Scientist: What surface does this nanobody cover on the bacterial glycine cleavage system H protein?

The target sequence is: MNFPADLKYTKDHEWIRVEGDVAYVGITDYAQGELGEIVYVDITTEGETVAKEEVFGTIEAVKTVSDLFMPVSGEVLEVNAELEDAPELVNEDAYGKGWLIKISLTDASELEELLSAEDYQKLIAK

The starting binder is: QVQLQESGGGLVQPGGSLRLSCAASGLIVSRYTASWYRQAPGKERELVATTRAAGGSTQYADSVKGRFTISRDNAKNTVSLQMNSLKPEDTAVYYCNLLRRSLLSAENYWGQGTQVTVSS

Here is the predicted structure of the unmutated complex.
């Protein structure tokens, strides 16, 4: 499943899944496929509040290192510790076990600015 | 649409100071990694200082550590380079660079440069 309809998406290829008072954030299945094998994920913002579109970490594929941007403002509650030993979970299960951070929302109205699955599909079809 | 304008260059004696400024329009500077590069005649452009997006690390070339300071002013949407204890070898055109490297793309903007000349 490439574009789960219950998610919101950014133009920078992050997804967010809101679950009550918290949300999970990761990179899309499209992005992991285009990047290739993920070899390292570096997120040191656990416990910090990070604003929308600010950097919360970096991700390294074989040939590139990219910044990861917050889809919405929030406090980083938890970093997925499994990615230290198994960064390939981002490739294998981008919307599930490959999640990157769990956050609490500090401004839920920012969700309205994000892309639906349909709009994200239109963005990458270009 | 996006424009970067450097200012603050000029002629200064050895040991003097200058403050360079980079004003941006069409983007929000705090969302970019900001860097200053310099290029002396006949040499390749080299990194002088860089500061990652808000809350990020700051790094300097060894030749300028302790003398130069990069900083941001989010209210003015600017990045600055304070250059102290200037030496003749600091003579170069200085360029502002804003970089945003996302997962599948990069936005990379350069200013036109400002001349710094350190001479007696």
């Amino acid at each position: 499943m490439n574009f789960p309809a219950d998610l919101k998406y950014t133009k920078d290829h992050e997804w967010i899944r809101v679950e009550g008072d918290v949300a999970y954030v990761g990179i899309t299945d499209y992005a992991q496929g285009e990047l290739g094998e993920i070899v390292y994920v570096d997120i040191t913002t656990e416990g910090e509040t990070v604003a929308k579109e600010e950097v919360f970490g970096t991700i390294e594929a074989v040939k590139t290192v990219s910044d990861l941007f917050m889809p919405v403002s929030g406090e980083v509650l938890e970093v997925n510790a499994e990615l230290e030993d198994a960064p390939e979970l981002v490739n294998e299960d981008a919307y599930g076990k490959g999640w990157l951070i769990k956050i609490s929302l500090t401004d839920a109205s920012e969700l309205e600015e994000l892309l639906s699955a349909e709009d994200y599909q239109k963005l990458i079809a270009k | 649409q996006v424009q970067l304008q450097e200012s603050g260059g000029g002629l200064v004696q050895p040991g003097g100071s200058l403050r360079l400024s980079c004003a941006a329009s069409g983007l929000i500077v705090s969302r970019y990694t900001a860097s200053w590069y310099r290029q002396a005649p006949g040499k390749e452009r080299e990194l002088v200082a860089t500061t990652r997006a808000a809350g990020g690390s700051t790094q300097y070339a060894d030749s300028v550590k302790g003398r130069f300071t990069i900083s941001r002013d989010n209210a003015k949407n600017t990045v600055s380079l304070q250059m102290n204890s200037l030496k003749p070898e600091d003579t170069a055109v200085y360029y502002c660079n804003l970089l945003r490297r996302s997962l599948l793309s990069a936005e990379n903007y350069w200013g036109q440069g400002t001349q710094v000349t350190v001479s007696s």

Colleague: It covers a largely hydrophobic patch where helices meet strands, bordered by acidic residues. Numbering each chain sequentially, without an antibody scheme, the binder's CDR3 loop sets Leu103 and Leu104 on that patch, while its Arg31, Arg52 and Arg100 pair with target Glu53, Asp67 and Asp12. All structures and outcomes here are computed, not measured.

Scientist: How would binding shift if the binder took on L103Y?

Colleague: It is predicted to weaken greatly. Binder Leu103 nestles against target His13, Ile27 and Leu68, and its backbone hydrogen bonds to Ser66. With tyrosine, no reliable binding arrangement emerges, perhaps because the ring is too bulky. The starting sequence remains the working design.

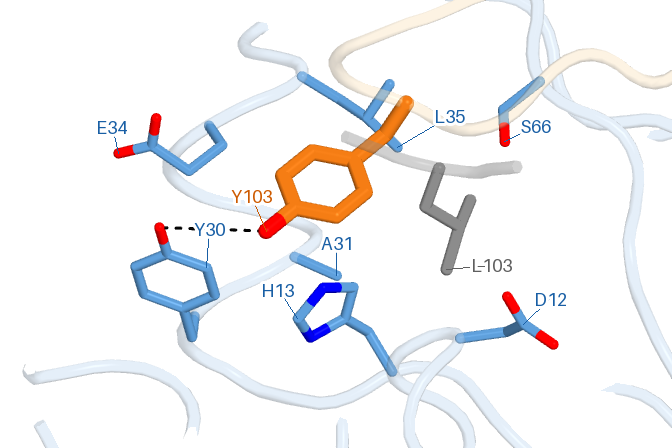
L103Y, with the old side chain gray, the new one orange, and target residues including His13, Leu35 and Ser66 blue. The close-ups each come from a single predicted structure, whose polar contacts are dashed; the text follows the consensus of the predictions, so the two can differ.

Scientist: Were the binder to carry R101N and L103Y, how would it fare?

Colleague: Far worse than the working design, by prediction. Binder Arg101 normally makes a backbone-to-backbone hydrogen bond with target Asp67, but this variant cannot be placed with confidence. Tyrosine alone already has that effect, so asparagine's share is unknown.

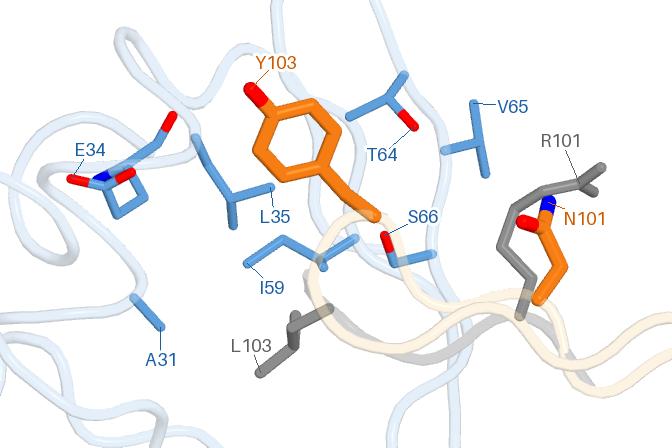
R101N and L103Y, laid onto the earlier design's pose, near target Leu35, Val65 and Ser66.

Scientist: Are A54P and R100F together likely to hurt the interaction, or help it?

Colleague: They are predicted to hurt it. In the binder's CDR2, proline loses alanine's faint contact with target Glu54. Binder Phe100 still rests on target Phe69 but cannot form arginine's salt bridge to Asp12. Binder Arg31 picks up both partners, though close to the target's positive Lys11. The lost charge may be responsible, but the changes are not separated.

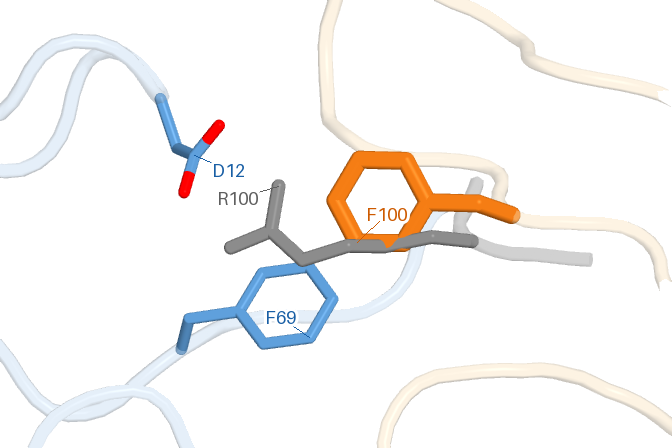
R100F beside target Asp12 and Phe69.

Scientist: What happens to binding if we go with R101Y?

Colleague: Predicted binding gets weaker. The backbone bond to target Asp67 survives, but binder Ser102 and Leu103 lose theirs to target Ser66. The ring may nudge the loop away from the strand.

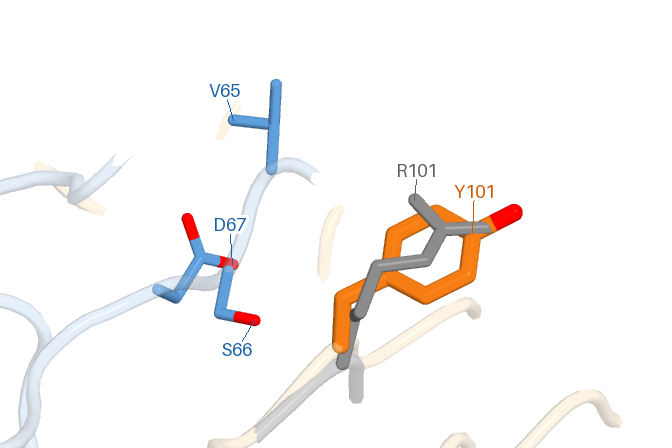
R101Y beside target Val65, Ser66 and Asp67.

Scientist: Suppose R101K and S102A were present. Would this be a poorer binder or a better one?

Colleague: A better one, by prediction. Binder Lys101 keeps the backbone bond to target Asp67, lies against Val65, and adds hydrogen bonds to Thr64 and the Val65 backbone. Binder Ala102 preserves serine's contacts with target Asp12, Phe69 and Ser66, so the hydroxyl seems dispensable. The new contacts are lysine's, though neither change is tried alone. Both enter the working design.

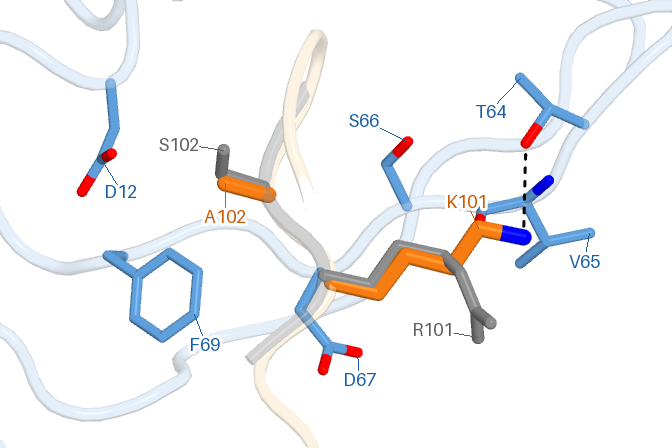
R101K and S102A with target Asp12, Thr64, Val65, Asp67 and Phe69.

Scientist: Does an R52H variant gain or lose affinity compared with that working design?

Colleague: Neither; predicted affinity is about the same. Binder Arg52 in CDR2 forms a salt bridge with target Asp67, whereas histidine finds no lasting partner. That bridge apparently adds little, as is common when water competes for the charges. Arginine stays.

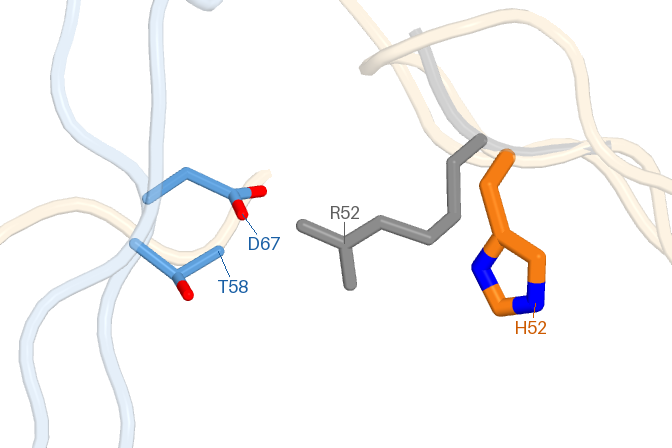
R52H near target Thr58 and Asp67.

Scientist: How would binding shift with R31Y and R100Y?

Colleague: It is expected to weaken sharply. Binder Tyr31 in CDR1 lies against target Glu53 and Glu54, while binder Tyr100 contacts target Phe69 and hydrogen bonds to Asp12. The arginines' salt bridges to Glu53 and Asp12 are gone, suggesting that neutral contacts are poor substitutes on this acidic edge.

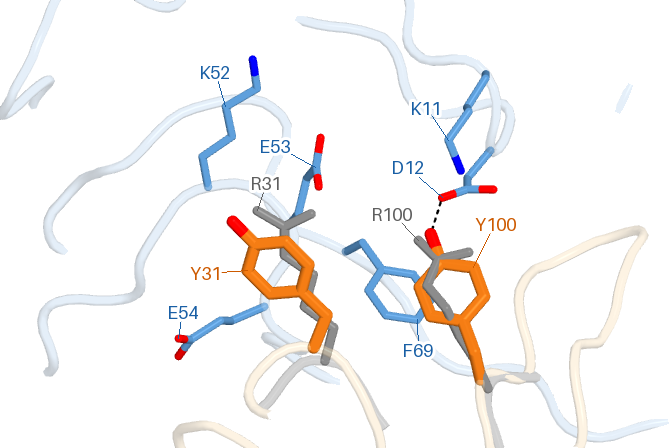
R31Y and R100Y with target Asp12, Glu53, Glu54 and Phe69.

Scientist: Were the binder to carry R100G and A102E, how would it compare?

Colleague: Much worse than the working design, in the prediction. Glycine gives up the arginine's hold on target Asp12 and Phe69, and binder Glu102 brings a negative charge beside that same aspartate. Binder Arg31 now pairs with Asp12, but binder Lys101 loses its bond to target Val65, and binder Leu103 leaves target Leu68. Lost attraction and new repulsion could both contribute.

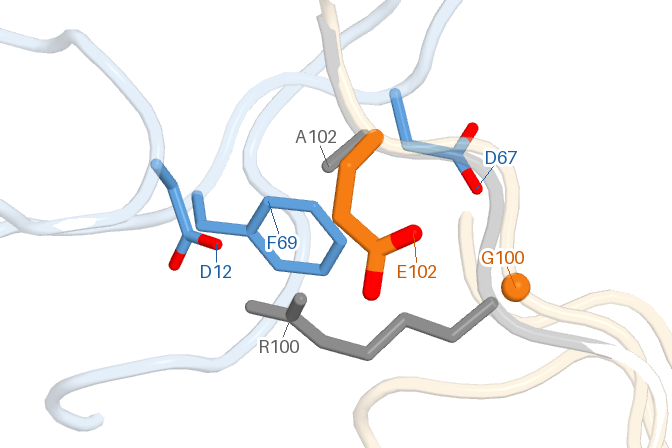
R100G and A102E near target Asp12, Asp67 and Phe69.

Scientist: Are S30G and L104V likely to hurt the interaction, or help it?

Colleague: They are expected to hurt it. Glycine removes the hydrogen bond from binder Ser30 to target Glu54. Binder Leu104 spans target His13 and the helical residues Tyr30, Ala31, Glu34 and Leu35, while valine reaches only His13 and Glu34. Neighbouring CDR3 contacts also rearrange. Valine may be too short, though the glycine could share the blame.

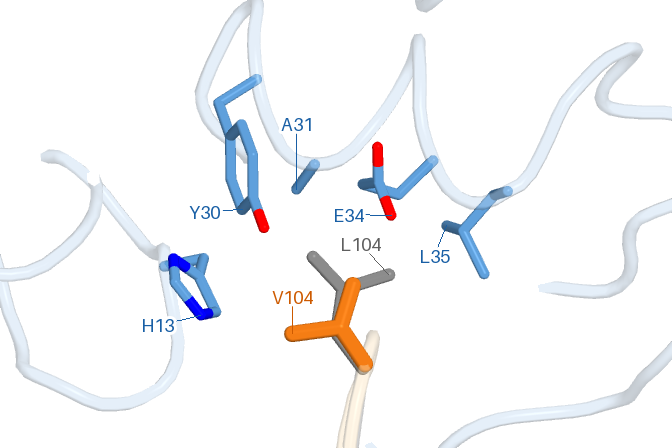
L104V against target His13, Tyr30, Ala31, Glu34 and Leu35.

Scientist: What happens to binding with A54L?

Colleague: It is predicted to improve. Binder Ala54 only grazes target Val55, whereas leucine settles against Val55, Phe56 and Gly57. The longer hydrophobic side chain probably buries surface that alanine cannot reach, giving CDR2 a foothold of its own. A54L joins the working design.

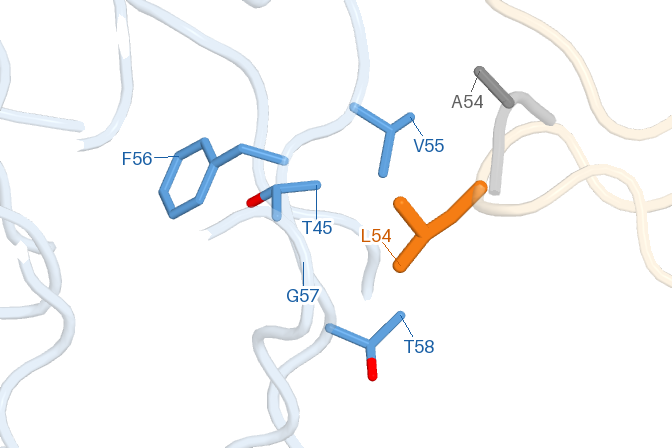
A54L, with the old binder laid onto the new pose, near target Val55, Phe56 and Gly57.

Scientist: Suppose L103V and L104R were present. Would the binder be poorer or better?

Colleague: Far poorer, by prediction. The binder's leucines normally cover the patch around target His13, Ile27 and Leu35, and this variant has no dependable placement. Shortening one side chain and charging the other plausibly spoils the hydrophobic fit.

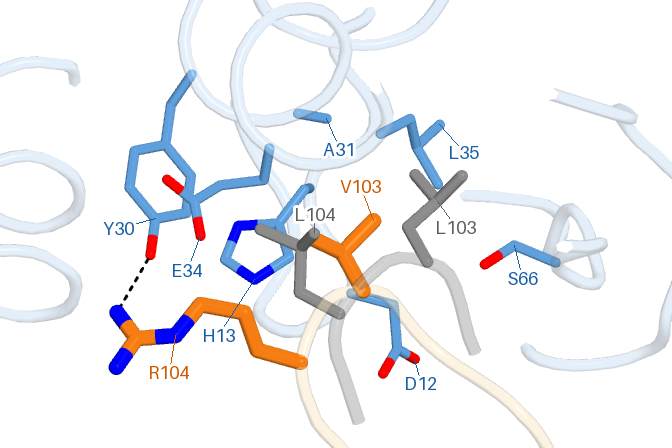
L103V and L104R near target His13, Tyr30, Glu34 and Leu35.

Scientist: Does an S105L variant gain or lose affinity?

Colleague: It loses predicted affinity. Binder Ser105 just brushes target Asp12, and leucine makes no consistent contact. Meanwhile, binder Ala102 and Leu103 lose their backbone bonds to target Ser66. A residue with little direct contact may still influence how its loop sits.

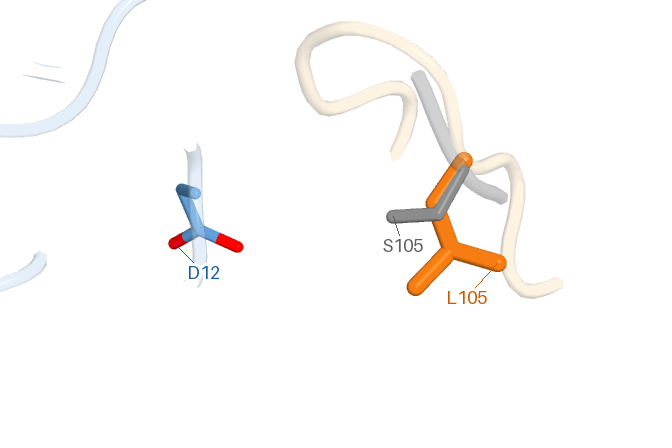
S105L near target Asp12.

Scientist: How would binding shift if the binder took on K101M and L104V?

Colleague: It is predicted to weaken. Binder Met101 keeps the backbone bond to target Asp67 but, lacking lysine's amino group, loses the bond to Val65. Binder Val104 again covers less of the target helix, and binder Ala102 comes away from target Asp12 and Phe69. Either change could account for the decline.

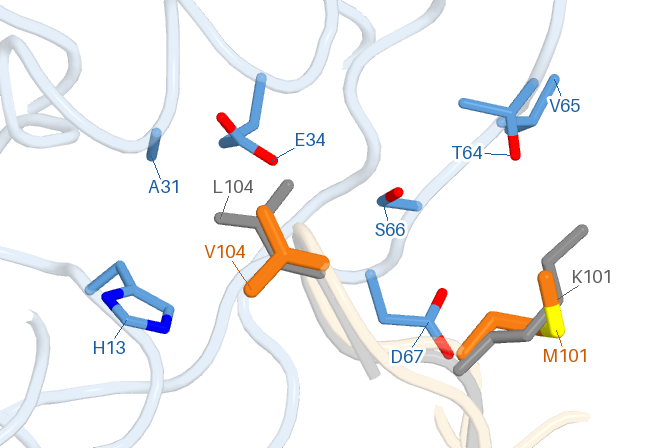
K101M and L104V with target His13, Glu34, Val65 and Asp67.

Scientist: Were the binder to carry R52Y, how would it fare?

Colleague: About on par with the working design, by prediction. Binder Arg52 now only skims target Thr58 and Asp67, and tyrosine holds no stable contact. As with histidine, this suggests the position contributes little. The working design keeps arginine.

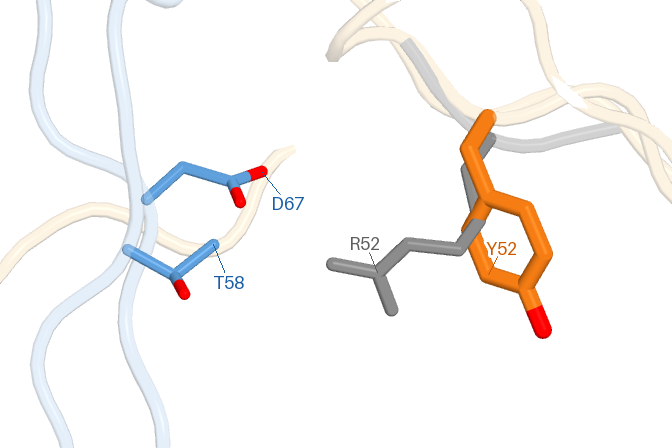
R52Y near target Thr58 and Asp67.

Scientist: Is L104S likely to hurt the interaction, or help it?

Colleague: It is predicted to hurt badly. Binder Leu104 fits between target His13 and the helix, and with serine no convincing complex forms. Because this change comes alone, it is the clearest sign that the position needs hydrophobic bulk, which a small polar side chain cannot supply.

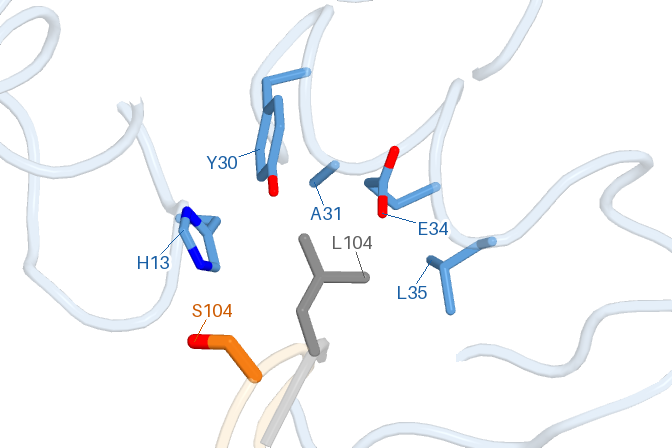
L104S near target His13, Tyr30, Ala31, Glu34 and Leu35.

Scientist: What happens to binding if we go with L103F?

Colleague: Predicted binding gets much weaker. Leucine's fit against target His13, Ile27 and Leu68 gives way to an uncertain placement. Phenylalanine lacks tyrosine's hydroxyl yet fares similarly, so the likely problem for both is the large, rigid ring. Being hydrophobic appears insufficient without the shape to match.

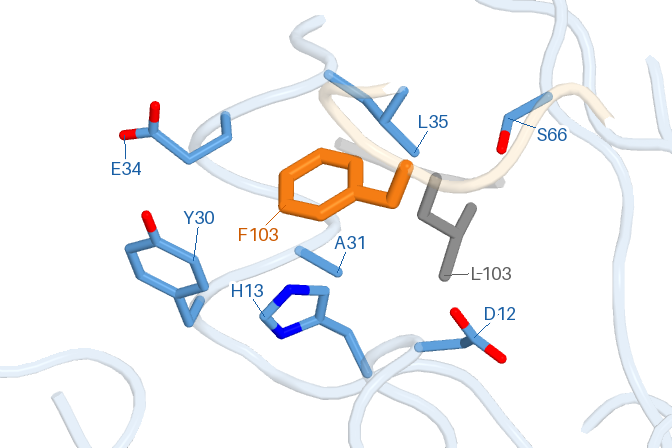
L103F near target His13, Tyr30, Leu35 and Ser66.

Scientist: Suppose S30N and L103F were both present. Would the binder be poorer or better?

Colleague: It is expected to be much poorer. Binder Ser30 normally hydrogen bonds to target Glu54, but without a trustworthy arrangement, there is no telling whether asparagine can do likewise. L103F alone is enough to produce such a drop.

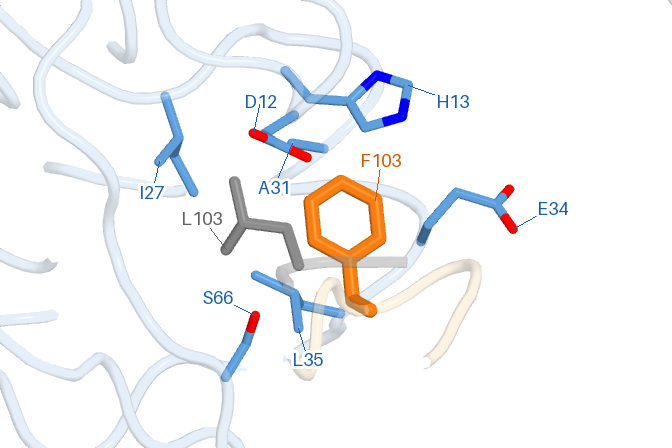
L103F near target His13, Ile27, Leu35 and Ser66.

Scientist: Does an A102W variant gain or lose affinity?

Colleague: It loses a great deal of predicted affinity. Binder Ala102 tucks against target Asp12 and Phe69, with its backbone bonded to Ser66. Tryptophan leaves the binder without a credible position, probably because a space that suits alanine or serine cannot hold its fused rings.

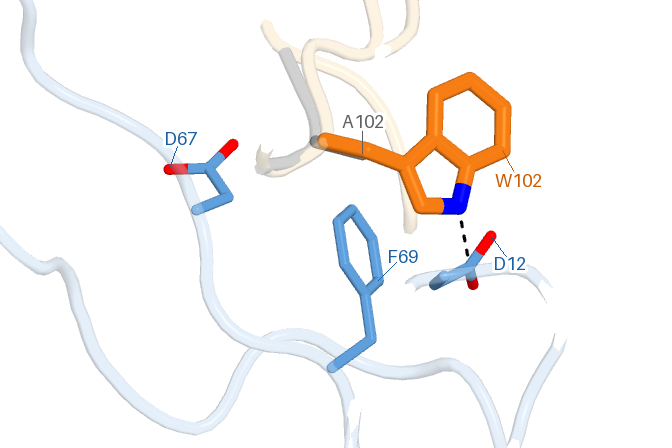
A102W near target Asp12, Asp67 and Phe69.

Scientist: Which design comes out best overall?

Colleague: The one carrying A54L, R101K and S102A. It is predicted to bind better than the start, with moderate confidence in the modelled interface.

Its sequence is: QVQLQESGGGLVQPGGSLRLSCAASGLIVSRYTASWYRQAPGKERELVATTRALGGSTQYADSVKGRFTISRDNAKNTVSLQMNSLKPEDTAVYYCNLLRKALLSAENYWGQGTQVTVSS

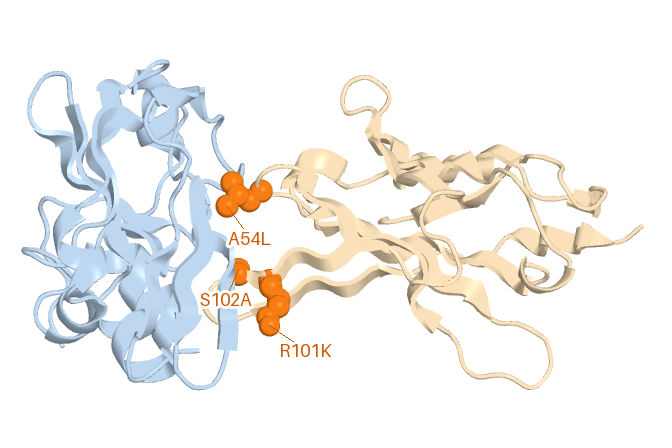
The whole final complex, with the target pale blue, the binder pale orange, and the side chains changed by A54L, R101K and S102A as orange spheres.

Scientist: What does this target want from a binder?

Colleague: The predictions favor an interface centred on CDR3, with binder Leu103 and Leu104 filling the hydrophobic patch around target His13, and the loop's backbone bonded to target Ser66 and Asp67. Alongside them, they favor lysine at binder position 101, reaching the target's Val65 backbone, together with a small residue at 102.

Around that centre, they favor binder Leu54 against target Val55 through Gly57, and binder Arg100 facing target Asp12. Binder Arg31 and Ser30 supply charged and polar partners for target Glu53 and Glu54, although the evidence for binder positions 30, 31 and 100 comes only from paired changes. Binder position 52 seems tolerant.

On the binder, the predictions argue against aromatic rings at 101 through 103, short or polar side chains at 104, leucine at 105, and probably negative charge beside target Asp12. They favor added hydrophobic bulk where it reaches uncovered target surface and leaves the close fit of CDR3 intact.